The target is an anti-sigma factor antagonist from Leptospira: MLIRSEIRENHIVLTVLEDILMDNSRDFHSEFEESMKTGNPEIISFFLGKVKFIDSSGIGIIIKVRNQVREKNGIVNIFGLNKSLNSVFRLSGLDKIVNLYTSEEFLSKYPIFQEFVDQNSK

The starting binder is an antibody Fv: VH: EVQLVQSGAEVKKPGESLKISCKGSGYGYTELWDGWVRQMPGKGLEWMGIIYTFIDDTRYSPSFQGQVTISADKSITTAYLQWSSLKASDTAMYYCARLLVDIGLRGDLLWGQGTLVTVSS VL: DIVMTQTPLSSPVTLGQPASISCRSSQSLLDKFGLTLLSWLQQRPGQPPRLLIYEVSNRASGVPDRFSGSGAGTDFTLKISRVEAEDVGVYYCMQLSYLPHTFGGGTKVEIK

Predicted complex (target, then binder):
Amino acid sequence: MLIRSEIRENHIVLTVLEDILMDNSRDFHSEFEESMKTGNPEIISFFLGKVKFIDSSGIGIIIKVRNQVREKNGIVNIFGLNKSLNSVFRLSGLDKIVNLYTSEEFLSKYPIFQEFVDQNSK
Amino acid sequence: EVQLVQSGAEVKKPGESLKISCKGSGYGYTELWDGWVRQMPGKGLEWMGIIYTFIDDTRYSPSFQGQVTISADKSITTAYLQWSSLKASDTAMYYCARLLVDIGLRGDLLWGQGTLVTVSS
Amino acid sequence: DIVMTQTPLSSPVTLGQPASISCRSSQSLLDKFGLTLLSWLQQRPGQPPRLLIYEVSNRASGVPDRFSGSGAGTDFTLKISRVEAEDVGVYYCMQLSYLPHTFGGGTKVEIK
């Protein structure tokens, strides 16, 4: 299991449970697609607080997922990244095509997930 | 070993076009962007612009916007810098720079050896 | 555009002595994630630039521990604890926090 989902209204939060690497990128994409079968979410937020490393395959899968969501006029958010991953997202230009939030910003914009953020804060 | 190899030195006349290249090899790394840097004789370094590898988006420094074209061919790990009409003031050393990260997310900014472009009548 | 100001312009140093190079940005390089994308480059005579330090204080692969970076906000420093002959060259700070990316004007380190 690579993704755990929580849905509130039209917003799904996908907790990524492992690093996103070449070895698991196909399974990650399959689990994402399965998560999207429940409800009809318009806002898709990836919580990456447990992720330490992402390689080029992982970046590619994030872009693929983002494009799939955008085809349906959805929004892609990412939060909980460590400093190294925030640096990668900034330097790769991913921050230009997805919304990067601190957990504090995410909660400010989406207070319905207050309990989720509190439980996943260290 | 990871390296960037640029195309050879060029001697051109004003008004001529030119396209120079920067090819990467030996990768086990994630490439984030390709950039071009000008160094005029005896001067410092100037960013010209970058192309983000994953989103295919090019951003120019304001003084170079409209003066050059930056592009890439990801299938052969090559970035390009192109002029449609060279000026004598384009005489400079041109470096490519490529930002790579490994699985541990330790960044490395690689530099090509440089391409000397000389534009004179 | 963020202006990067380096001092000194030239740093003649006796072999084995320390060198210190300052870089000041026209605005803070700290972002909302706590990142400061400030790097230091070395350009030896006749060579391309080489990355020394990224994100203020992290040494790039293969860079000796006599090189160290520090700073925050708008003020940054590169130190060479004991200058060796191979350290002769021009040193640049470079910010990647905001577009367009910008370089400092450079500091020439030379042996006197």

The site is largely helical and centres on target residues Lys83 to Ile97, where hydrophobic Val88 and Leu91 lie beside polar Asn86, Ser87 and Arg90. VH covers much of the hydrophobic surface and extends to target Phe53, Ser56, Ile59 and Ile63. VL meets the polar side and reaches target Leu100, Tyr101 and Glu105.

Binder residues are marked VH or VL and numbered sequentially along each chain. All structures and effects on binding described here come from computation, and none from experiment. Each round makes substitutions in the template, the best design so far, and is compared with it.

## Round 1: VH 101 and VL 32

With VH Val101 to Pro and VL Lys32 to Ser, the design ranks lower, and the template stays. In CDR-L1, VL Lys32 forms a salt bridge with target Glu105 and a hydrogen bond to the backbone of target Leu100; serine here keeps neither. The proline in CDR-H3 gains contact with target Ser56, but VH Thr30 loses its hydrogen bond to that residue, and VH packing on target Phe53 and Lys96 thins. The lost polar links are a plausible cost, though either substitution could be responsible.

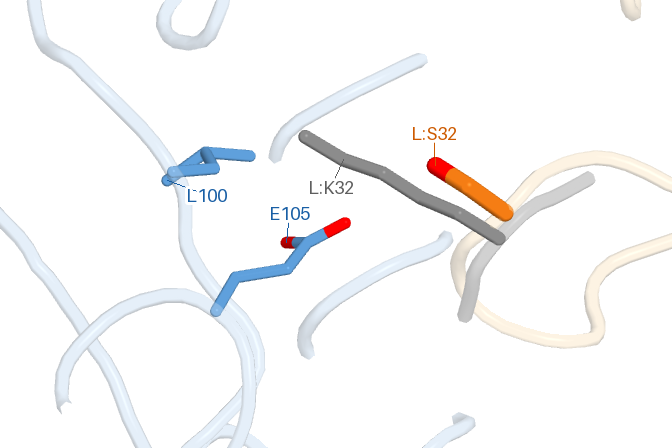
VL Lys32 to Ser beside target Leu100 and Glu105, with the old side chain gray, the new one orange and target residues blue. The close-ups each come from a single predicted structure, whose polar contacts are dashed; the discussion ignores those that don't recur across predictions.

## Round 2: VH 32 and VH 104

VH Leu32 to Ile and VH Gly104 to Tyr leave the ranking about level, and neither is kept. Isoleucine in CDR-H1 rests against target Leu91 and Ser92, as its isomer does. Tyrosine in CDR-H3 only grazes target Phe53, like the glycine, while VH Leu105 loses its packing there. A larger side chain does not necessarily add interface.

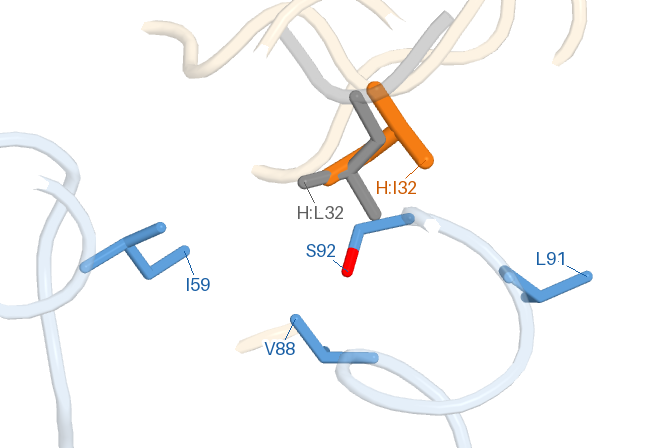
VH Leu32 to Ile, with target Ile59, Val88, Leu91 and Ser92.

## Round 3: VH 55 and VL 33

Combining VH Ile55 to Tyr with VL Phe33 to His gives a design predicted to bind far worse, so both are dropped. VL Phe33 lies against target Asn86, Leu100, Tyr101 and Thr102, whereas the smaller, more polar histidine retains only Asn86. In CDR-H2, tyrosine keeps target Gly93 and Ile97 but loses Lys96. Lost packing probably explains the fall, although the two effects cannot be separated.

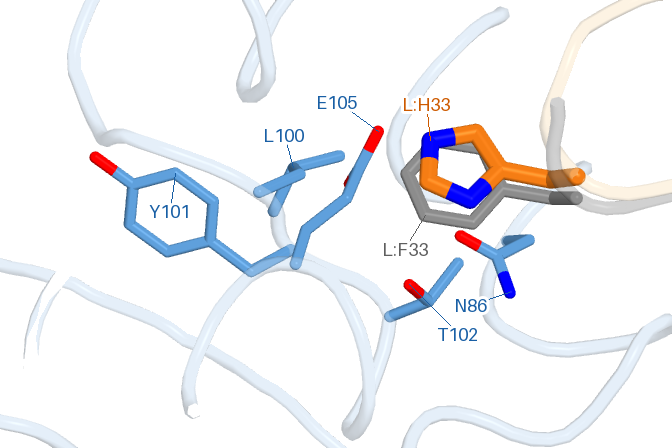
VL Phe33 to His, with target Asn86, Leu100, Tyr101 and Thr102.

## Round 4: VH 52 and VL 32

VH Tyr52 to Phe with VL Lys32 to Val comes out behind in the prediction and is set aside. Phenylalanine in CDR-H2 preserves the ring's contacts with target Leu91, Ser92, Gly93 and Lys96. Valine, short and uncharged, cannot reproduce the lysine's bonds to target Leu100 and Glu105. This echoes round 1, but both variants also lose VH Leu105's contact with target Phe53, so the cause remains uncertain.

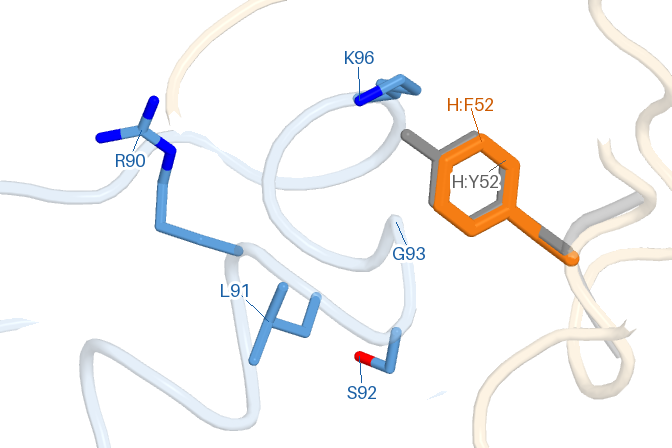
VH Tyr52 to Phe, with target Leu91, Ser92, Gly93 and Lys96.

## Round 5: VL 34 and VL 35

After VL Gly34 to Glu and VL Leu35 to His, the prediction hardly moves, and the template stands. The backbone hydrogen bond from VL Gly34 to target Lys83 disappears, while histidine makes a new one to the backbone of that lysine and gives up packing on target Asn86. These changes within CDR-L1 may offset each other.

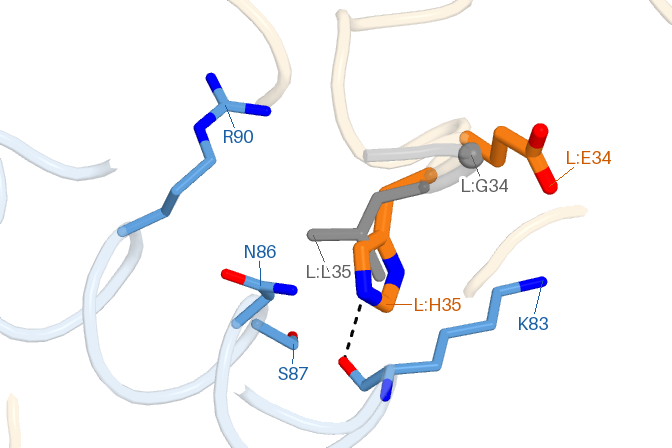
VL Gly34 to Glu and VL Leu35 to His, with target Lys83, Asn86 and Ser87.

## Round 6: VL 35

VL Leu35 to Thr, made alone, ranks higher and enters the template. Leucine sits against target Lys83, Asn86 and Ser87, while threonine only brushes Lys83, Ser87 and Arg90. The contacts therefore do not explain the gain. One possibility is that this polar patch suits a hydroxyl-bearing side chain better than a purely hydrophobic one.

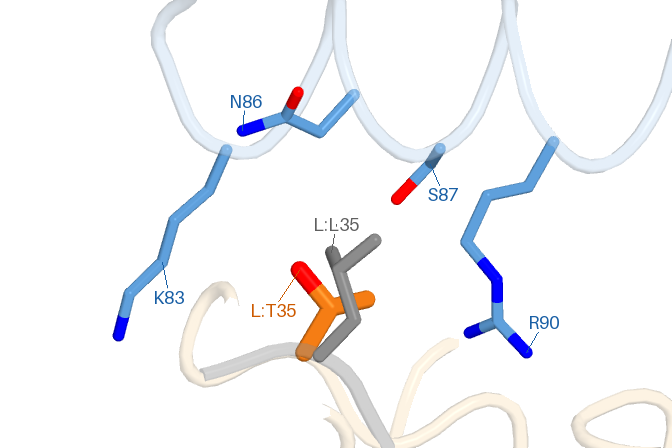
VL Leu35 to Thr, with target Lys83, Asn86, Ser87 and Arg90.

## Round 7: VL 97 and VL 99

VL Ser97 to Gly and VL Leu99 to Ile, both in CDR-L3, make no clear difference to predicted binding and are not retained. The hydrogen bond from VL 97 to target Arg90 uses the binder's backbone, so glycine can still make it. Either side chain at VL 99 merely skims target Lys96. VL Leu37 gains contact with target Arg90, without evident benefit.

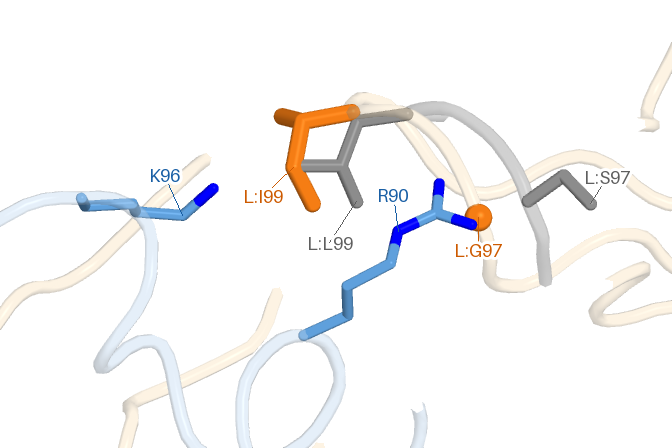
VL Ser97 to Gly and VL Leu99 to Ile, with target Arg90 and Lys96.

## Round 8: VH 105 and VL 60

The variant carrying VH Leu105 to Met and VL Ala60 to Gly ranks alongside the template and does not replace it. Leucine in CDR-H3 packs against target Ser84, Leu85 and Val88; methionine here makes only a glancing contact with target Phe53. VL 60, in CDR-L2, has no lasting target contact either way. Why the lost packing costs so little is unclear.

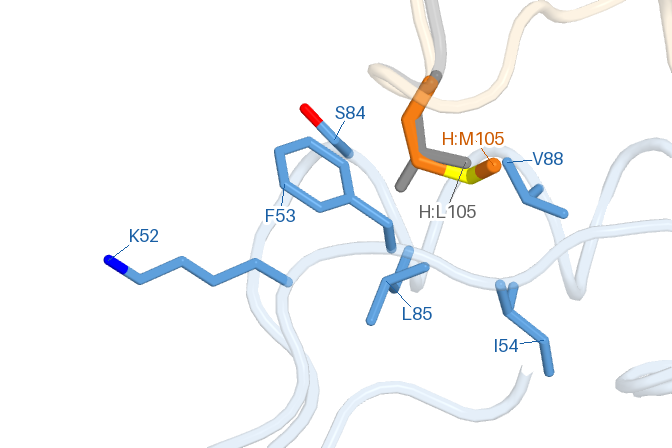
VH Leu105 to Met, with target Phe53, Ser84, Leu85 and Val88.

## Round 9: VH 33 and VH 105

When VH Trp33 to Ala accompanies VH Leu105 to Met, the modelled interaction gets stronger, and both join the template. The flexible methionine now packs against target Phe53 and Val88, giving up the leucine's contacts with Ser84 and Leu85. VH 33, in CDR-H1, has only marginal contact with target Leu91 before and after. Comparison with round 8 suggests that removing the bulky tryptophan matters, perhaps by letting CDR-H3 settle differently, but alanine is never tested alone.

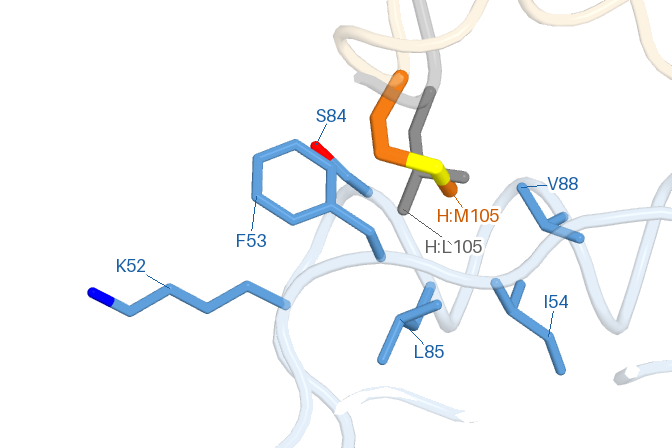
VH Leu105 to Met, with target Phe53, Ile54, Ser84, Leu85 and Val88.

## Round 10: VH 107 and VL 101

VH Gly107 to Ile with VL His101 to Tyr comes out ahead in the prediction, and both are carried forward. Neither old residue touches the target consistently. Now the CDR-H3 isoleucine packs against target Leu91, which the CDR-L3 tyrosine also lightly touches. VH Met105 spreads onto target Ile54, Ser84 and Leu85, and VH Arg59 no longer holds its positive charge close to target Lys96, though VH Leu32 loses target Val88. Fuller hydrophobic packing is a likely reason, with the credit belonging to the pair.

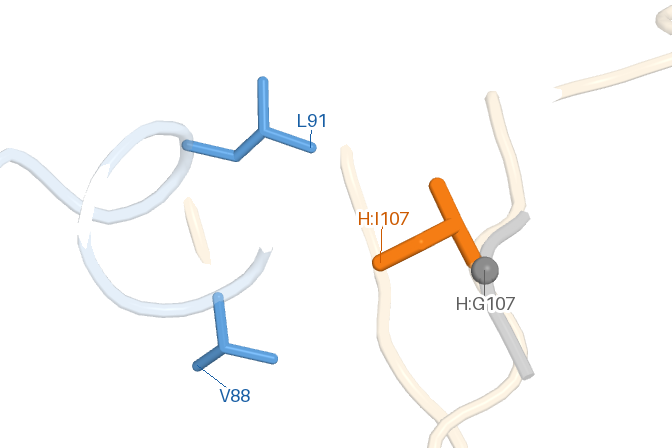
VH Gly107 to Ile, with target Val88 and Leu91.

## Round 11: VH 54 and VL 32

With VH Phe54 to Leu and VL Lys32 to Ser, predicted binding holds about steady, and the template is unchanged. The CDR-H2 phenylalanine spans target Ser56, Ile59 and Ile63; leucine reaches only Ile59. Serine loses the lysine's bonds but, unlike in round 1, hydrogen-bonds to target Glu105, which may soften the loss. Nearby, VL Phe33 gains target Leu81 and VL Gly34 loses its bond to target Lys83.

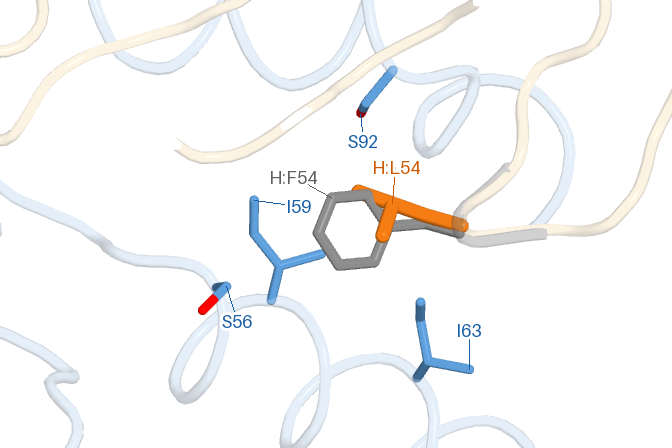
VH Phe54 to Leu, with target Ser56, Ile59 and Ile63.

## Round 12: VH 107

VH Ile107 to Leu ranks about the same, so isoleucine stays. Both side chains cover target Leu91, suggesting that either aliphatic shape serves. Elsewhere, VH Leu32 regains target Val88, VH Met105 loses target Ile54 and Leu85, and the charge of VH Arg59 again approaches target Lys96, with little net effect.

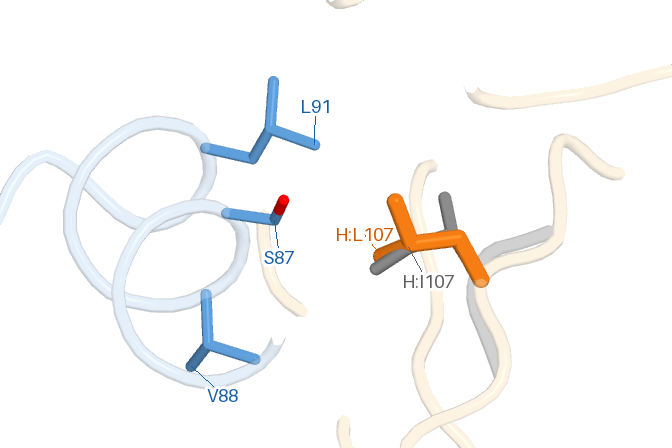
VH Ile107 to Leu, with target Ser87, Val88 and Leu91.

## Round 13: VL 34 and VL 97

VL Gly34 to Asp and VL Ser97 to Arg leave the modelled interaction much as it is, and neither is adopted. The backbone hydrogen bonds to target Lys83 and Arg90 both go. Aspartate hardly reaches the lysine, and the new arginine puts a positive charge near that of target Arg90. These changes look unfavorable, so the contacts do not account for the level result.

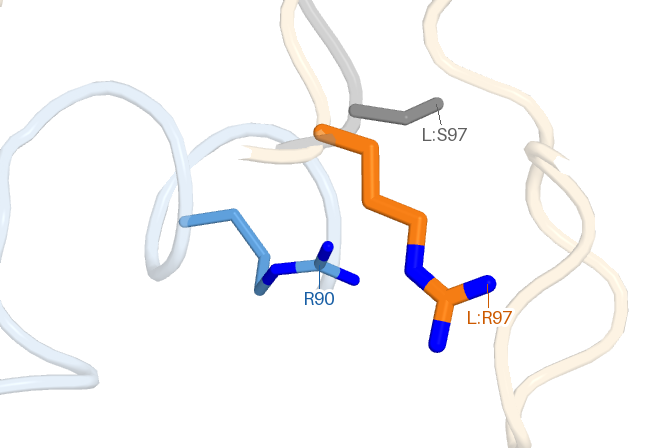
VL Ser97 to Arg, with target Arg90.

## Round 14: VL 35

VL Thr35 to Tyr is predicted to bind about as well as the template, which keeps its threonine. In this template, threonine hydrogen-bonds to target Asn86. Tyrosine instead lies along target Asn82, Lys83 and Asn86 and bonds to the Lys83 backbone. VL Asp31 and VL Gly34 lose hydrogen bonds, while VH Leu32 and VH Ile107 gain packing. Since so large a residue is tolerated, small size alone is unlikely to explain round 6.

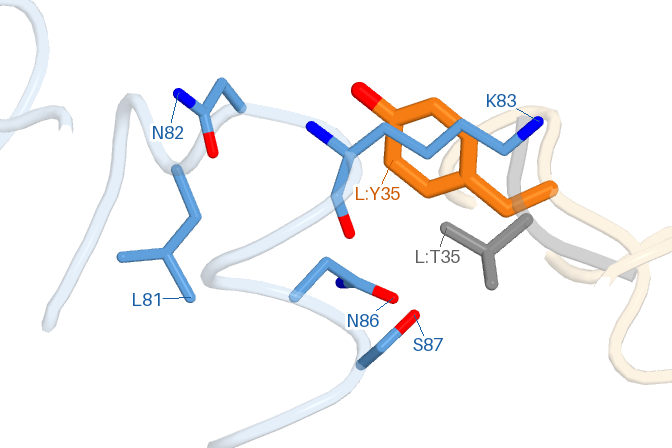
VL Thr35 to Tyr, with target Asn82, Lys83 and Asn86.

## The resulting design and the target's preferences

The best design overall is the template from round 10, which ranks far higher than the start. It carries VH Trp33 to Ala, VH Leu105 to Met, VH Gly107 to Ile, VL Leu35 to Thr and VL His101 to Tyr.

Its sequence is: VH: EVQLVQSGAEVKKPGESLKISCKGSGYGYTELADGWVRQMPGKGLEWMGIIYTFIDDTRYSPSFQGQVTISADKSITTAYLQWSSLKASDTAMYYCARLLVDIGMRIDLLWGQGTLVTVSS VL: DIVMTQTPLSSPVTLGQPASISCRSSQSLLDKFGTTLLSWLQQRPGQPPRLLIYEVSNRASGVPDRFSGSGAGTDFTLKISRVEAEDVGVYYCMQLSYLPYTFGGGTKVEIK

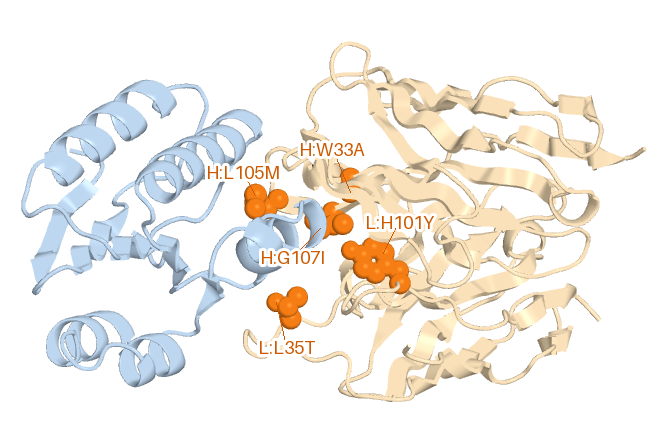
The whole final complex, with the target pale blue, the binder pale orange and side chains that differ from the start as orange spheres.

The predictions favor hydrophobic cover around target Val88 and Leu91. VH Leu32, VH Tyr52, VH Leu99, VH Val101 and VL Leu37 supply it, along with isoleucine or leucine at VH 107, tested alongside VL Tyr101. VH Met105, favored together with VH Ala33, extends that cover to target Phe53, while VH Phe54 and VH Ile55 reach target Ile59 and Ile97 respectively.

On the polar side, the favored design pairs VL Asp31 with target Arg90 and VL Glu55 with target Ser87, and has threonine in place of leucine at VL 35. VL 32 appears to need a side chain that can bond to target Glu105, as lysine does, with VL Phe33 packed against the neighboring target strand.

The predictions argue most strongly against combining the more polar rings of VH Tyr55 and VL His33, and they also disfavor the variants that lose the link to target Glu105. Swapping leucine and isoleucine, or adding charge at VL 34 and VL 97, brings no predicted gain in the variants tried.